User: The target is Enhancer of rudimentary homolog.

Target sequence: MQCGRVTLLLTRGLTGSLVALCPNGRRVVIVDLGPALSNMSHTILLVQPTKRPEGRTYADYESVNECMEGVCKMYEEHLKRMNPNSPSITYDISQLFDFIDDLADLSCLVYRADTQTYQPNNKDWIKEKIYILLRRQAQQAGK

Starting binder: DEEDFVRFAASIARRIMRRARRRRARDGEGPASVRRRVVRVLQEIFSYYGSRLSREMLSRALSA

Advisor: All structures and effects discussed here are computed predictions, unverified by measurement.

User: Does Arg40Tyr impair this binder's binding to the target?

Advisor: No; predicted binding is left intact. Arg40, in the binder's second helix, rests against target Thr117, while tyrosine finds no lasting partner. That contact seems dispensable, and the starting design stays.

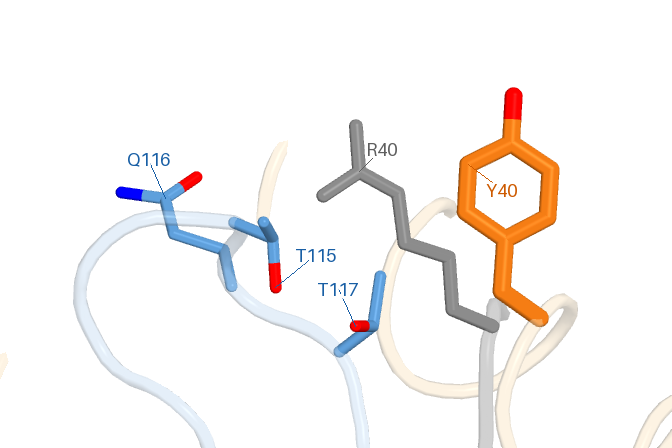
Arg40Tyr, with the old side chain gray, the new one orange, and target Thr115, Gln116 and Thr117 blue. In every panel, a dashed line is a polar contact in that particular model; the text follows the consensus of the predictions, so the two can differ.

User: How would you describe the impact of Ser11Thr?

Advisor: Negative, the predictions suggest. Ser11, in the binder's first helix, makes a backbone hydrogen bond to target Tyr58. Threonine's branched side chain may fit poorly there, but this candidate cannot be placed reliably on the target, so the cause is uncertain. Serine stays.

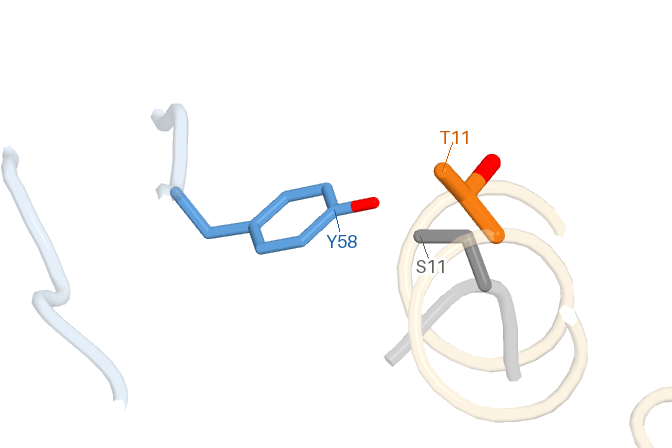
Ser11Thr beside target Tyr58.

User: Is the binder worse after Tyr48His than the best design so far?

Advisor: No, it is predicted to bind far better. In the second helix, tyrosine touches target Asp105 and Ser107 but hydrogen-bonds only to Asp105. Histidine bonds to both and touches target Leu46, suggesting that a smaller polar side chain fits better. Binder Arg37 also gains a hydrogen bond to target Tyr118, though some packing elsewhere is lost. His48 is carried forward.

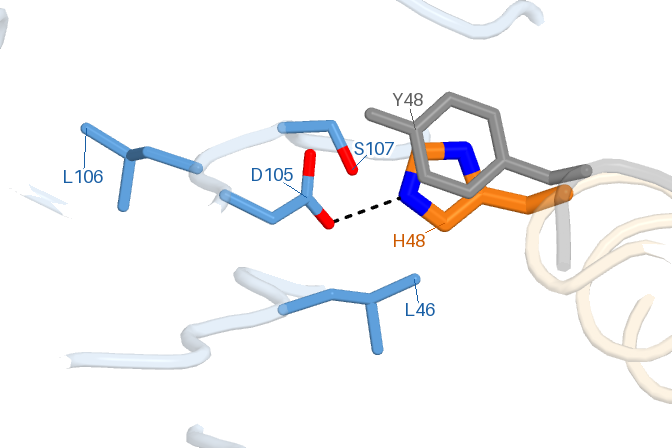
Tyr48His with target Leu46, Asp105, Leu106 and Ser107.

User: Does Ser11Pro reduce binding?

Advisor: Yes, it sharply reduces predicted binding. Proline still touches target Tyr58 but loses the backbone hydrogen bond. The binder shifts, and its Arg23 loses a salt bridge to target Glu62. Proline, which lacks a backbone amide hydrogen, probably distorts the helix, and it is dropped.

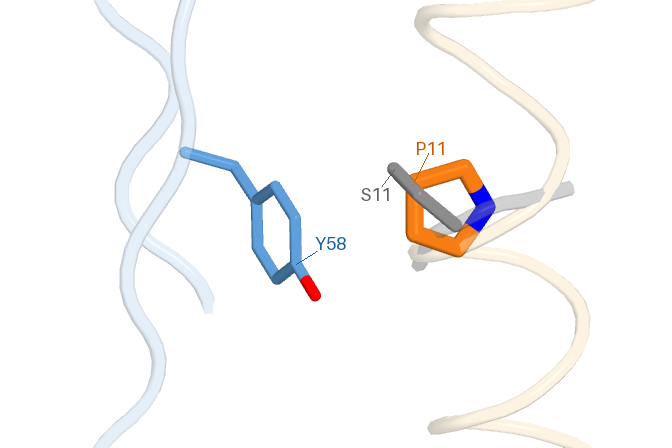
Ser11Pro beside target Tyr58.

User: Does Arg40Ser impair binding?

Advisor: No, it improves modelled binding. Arg40 by now only grazes target Thr115, Gln116 and Thr117. Serine sits against Thr117 and hydrogen-bonds to the backbone of target Tyr118, while binder Arg36 gains a bond to target Gln116. A short hydroxyl side chain seems to suit this spot better than arginine or tyrosine. Ser40 is kept.

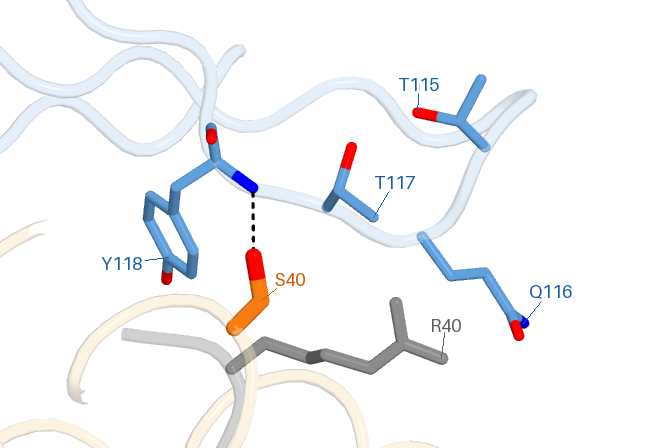
Arg40Ser with target Thr115, Gln116, Thr117 and Tyr118.

User: What is the impact of Val41Ala?

Advisor: Strongly negative, by prediction. Both side chains touch target Tyr118 from the second helix, and no contact is lost elsewhere. Alanine may fill the space less well, but the contacts do not explain so large a drop. Valine stays.

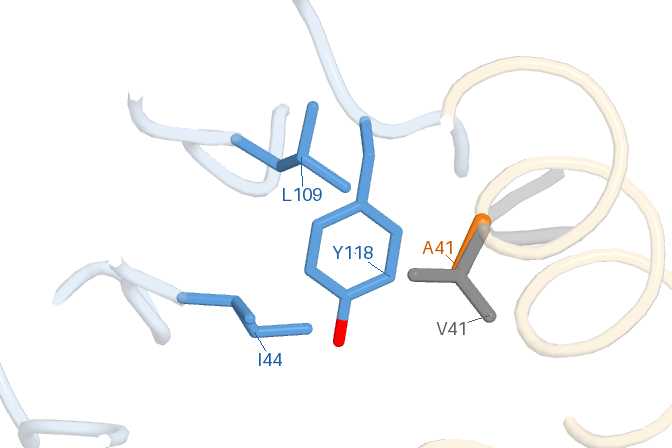
Val41Ala with target Ile44, Leu109 and Tyr118.

User: Is the Arg60Gln candidate worse than the best design so far?

Advisor: No, it is expected to bind about the same. Neither residue engages the target steadily from this position in the third helix, and the replacement is not kept.

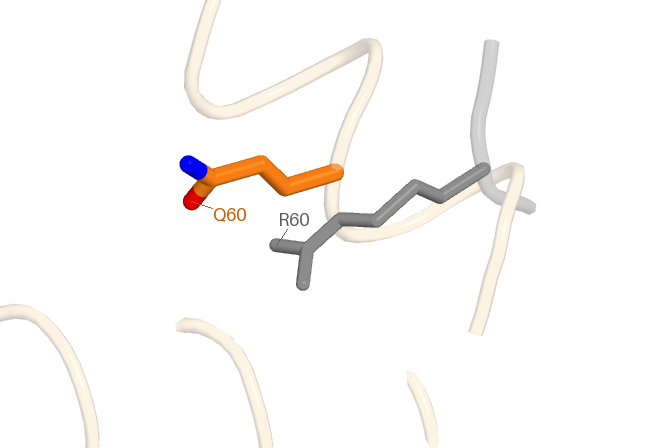
Arg60Gln, with the old binder laid onto the new pose and no target residue close enough to draw.

User: Does Ala61Val reduce binding?

Advisor: No, it increases predicted binding. Neither residue, also in the third helix, makes a lasting target contact, but binder Ser11 gains packing and a further hydrogen bond with target Tyr58. The benefit is presumably indirect, perhaps through how the binder's helices settle together. Val61 is carried forward.

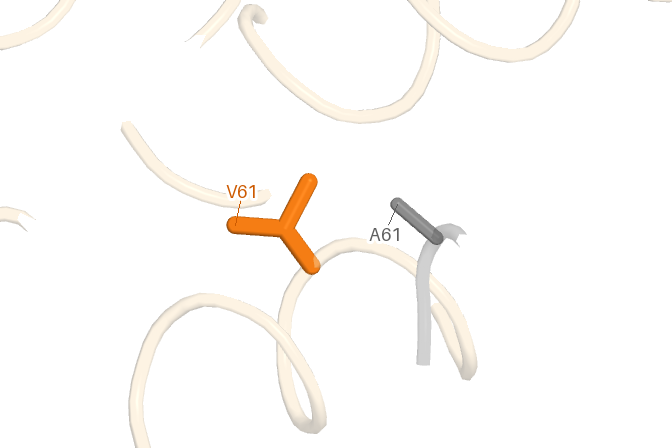
Ala61Val, with the old binder laid onto the new pose and no target residue close enough to draw.

User: With Val61 in place, does Ser11Pro impair binding?

Advisor: Yes, computed binding is severely impaired. Serine's hydrogen bonds and packing with target Tyr58 give way to a glancing touch, and binder Ile16 and Arg37 lose packing against target Ile44 and Tyr118, respectively. Helix distortion is again plausible. Serine stays.

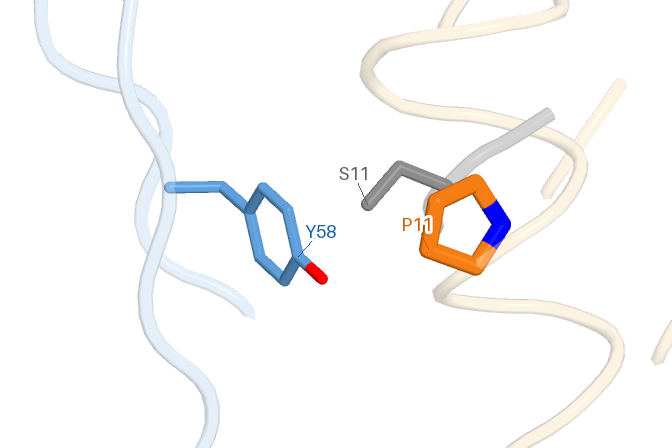
Ser11Pro beside target Tyr58.

User: How would you describe the impact of Glu44Gln?

Advisor: Negligible, the predictions suggest. Either residue lies against target Leu109, Tyr118 and Pro120 from the second helix, so shape probably matters more here than charge. The binder keeps Glu44.

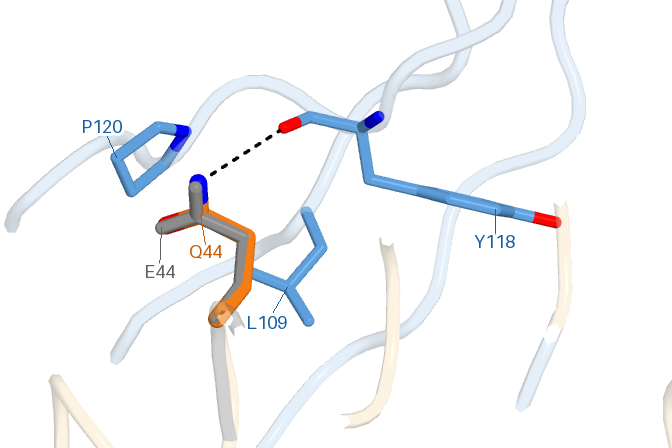
Glu44Gln with target Leu109, Tyr118 and Pro120.

User: Is the binder worse after Arg37Trp than the best design so far?

Advisor: Yes, it is predicted to bind worse. Like arginine, tryptophan reaches target Tyr111 and Tyr118 from the second helix and hydrogen-bonds to Tyr118. However, binder Ser33 loses its bond to target Gln116, and binder Ile16 and Ser40 lose packing. The rigid ring may unsettle its neighbours, and arginine stays.

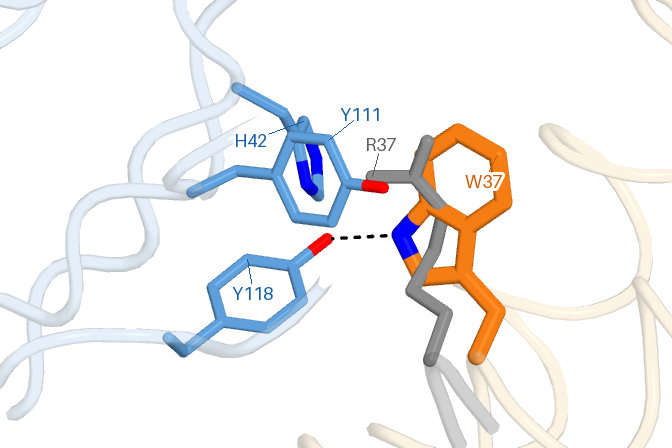
Arg37Trp with target His42, Tyr111 and Tyr118.

User: Does Ile16Val reduce binding?

Advisor: No, modelled binding holds. In the first helix, isoleucine touches target Ile44 and Tyr118, while the shorter valine reaches only Tyr118. Binder Ile12 picks up the Ile44 contact, which may compensate. Ile16 stays.

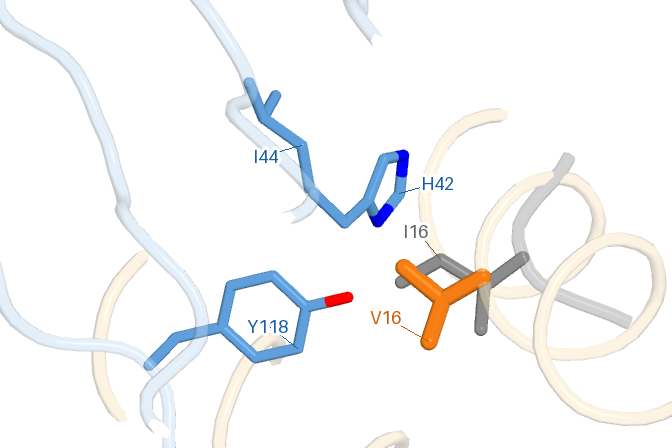
Ile16Val with target His42, Ile44 and Tyr118.

User: Does Arg37Phe impair binding?

Advisor: Yes, predicted binding is greatly impaired. Phenylalanine still lies against target Tyr111 and Tyr118 but loses the hydrogen bond to Tyr118, and binder Arg23 loses its salt bridge to target Glu62. Tryptophan keeps that hydrogen bond and suffers less, which suggests that packing alone is not enough here. Arginine stays.

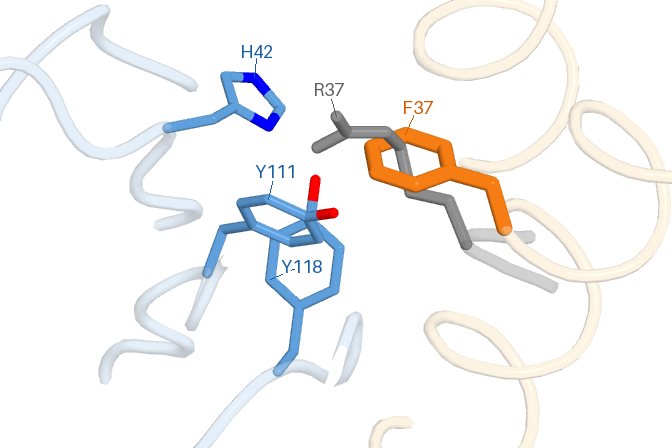
Arg37Phe with target His42, Tyr111 and Tyr118.

User: What is the impact of Val41Ala on the best design so far?

Advisor: Negligible this time, by prediction. Alanine again preserves the contact with target Tyr118, while binder Phe5 and Ile45 gain contacts with target Arg56 and Leu109, respectively. Only Val61 distinguishes this candidate from the earlier one, so it may cushion the change, though the contacts do not show how. Val41 stays.

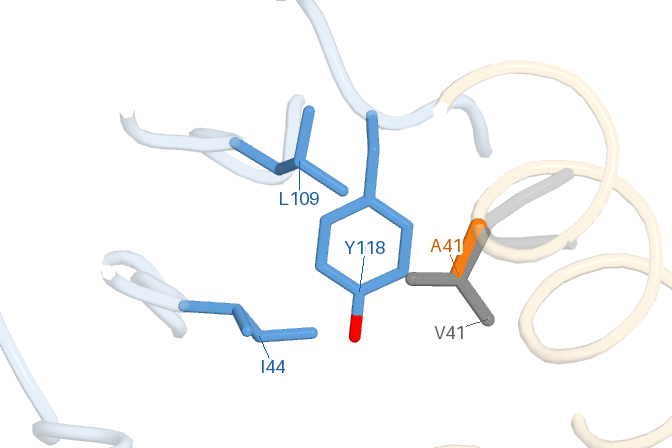
Val41Ala with target Ile44, Leu109 and Tyr118.

User: Is the Pro31Glu candidate worse than the best design so far?

Advisor: No, it is expected to bind about the same. This position, early in the second helix, has no steady target partner with either residue. Proline stays.

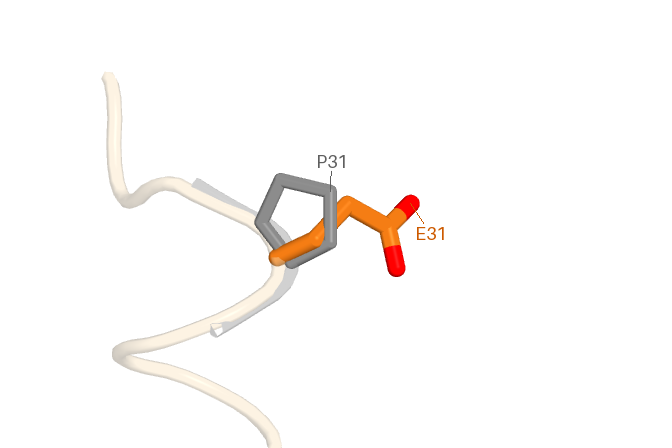
Pro31Glu, with no target residue close enough to draw.

User: Does Phe8Tyr reduce binding?

Advisor: No, computed binding holds. Both rings lie along target Arg56, Thr57 and Tyr58 from the first helix. Tyrosine adds a hydrogen bond to the Thr57 backbone, perhaps offset by the cost of taking its hydroxyl out of water. Phe8 stays.

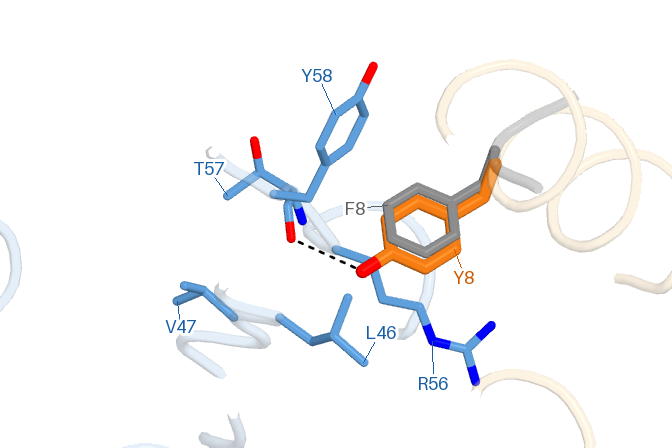
Phe8Tyr with target Leu46, Val47, Arg56, Thr57 and Tyr58.

User: Does Tyr49Phe impair binding?

Advisor: No; predicted binding is left intact. Either ring meets target Arg56 from the second helix, so the hydroxyl appears unnecessary. The replacement is not kept.

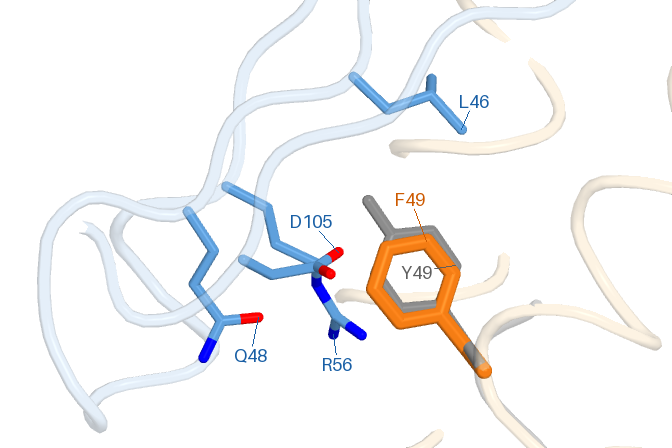
Tyr49Phe with target Leu46, Gln48, Arg56 and Asp105.

User: How would you describe the impact of His48Asn?

Advisor: Negligible, as modelled. Asparagine gives up histidine's packing against target Asp105 but keeps the hydrogen bonds to Asp105 and Ser107. This supports the idea that bonding to both matters more than having a ring. His48 stays.

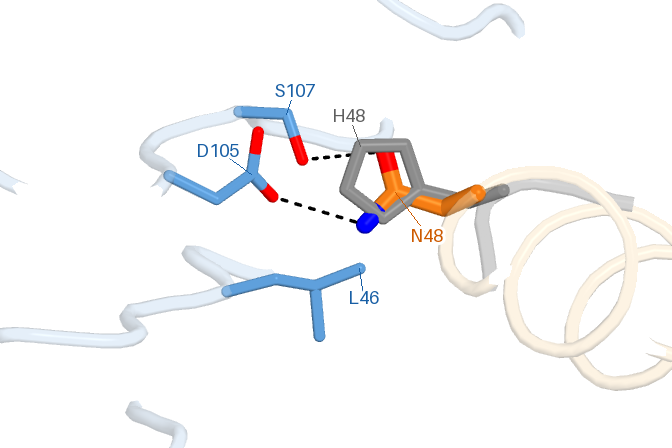
His48Asn with target Leu46, Asp105 and Ser107.

User: Is the binder worse after Glu29Trp than the best design so far?

Advisor: No, it is predicted to bind about the same. Glu29, in a binder loop, only brushes target Tyr111, whereas tryptophan settles against target His42. Binder Arg19 gains a salt bridge to target Asp60, but binder Ile16 loses its packing with target Ile44 and Tyr118. Gains and losses may cancel, and Glu29 stays.

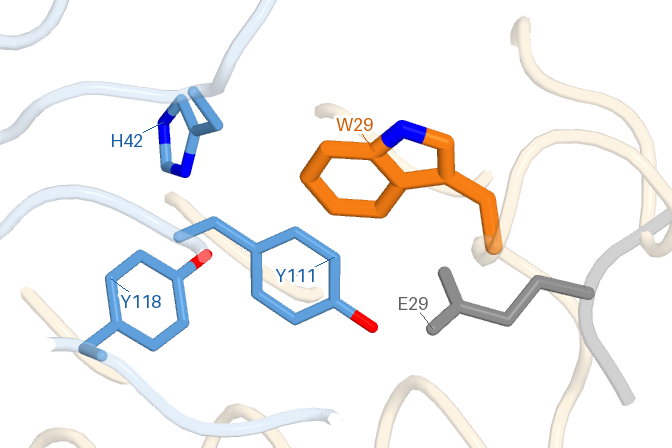
Glu29Trp with target His42, Tyr111 and Tyr118.

User: Which design is best overall?

Advisor: The one carrying Arg40Ser/Tyr48His/Ala61Val. It is predicted to bind far better than the start, with a confidently modelled interface.

Final binder: DEEDFVRFAASIARRIMRRARRRRARDGEGPASVRRRVVSVLQEIFSHYGSRLSREMLSRVLSA

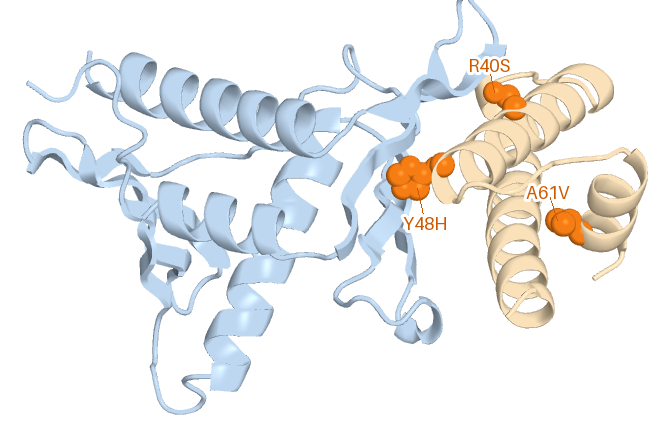
The final complex, with the target pale blue, the binder pale orange and the side chains that differ from the start as orange spheres.

User: What does this target want from a binder?

Advisor: The predictions favor two helices laid against the target's strands. On the first, they favor serine at binder position 11, against target Tyr58, and accept phenylalanine or tyrosine at 8 and isoleucine or valine at 16. Binder Arg15 pairs with target Asp60, and binder Arg19 and Arg23 with target Glu62, though no replacement tests these directly.

On the second helix, they favor well-placed hydrogen bonds: arginine at 37 for target Tyr118, serine at 40 for that residue's backbone, and histidine or asparagine at 48 for target Asp105 and Ser107. Binder position 44 accepts glutamate or glutamine, and 49 tyrosine or phenylalanine. Valine is the safer choice at 41, where alanine is tolerated only alongside Val61, which itself appears to help from outside the interface.

They disfavor threonine and especially proline at binder position 11, tryptophan and especially phenylalanine at 37, and the bulkier tyrosine at 48. Extra contacts from positions 8 and 29 bring no clear predicted gain.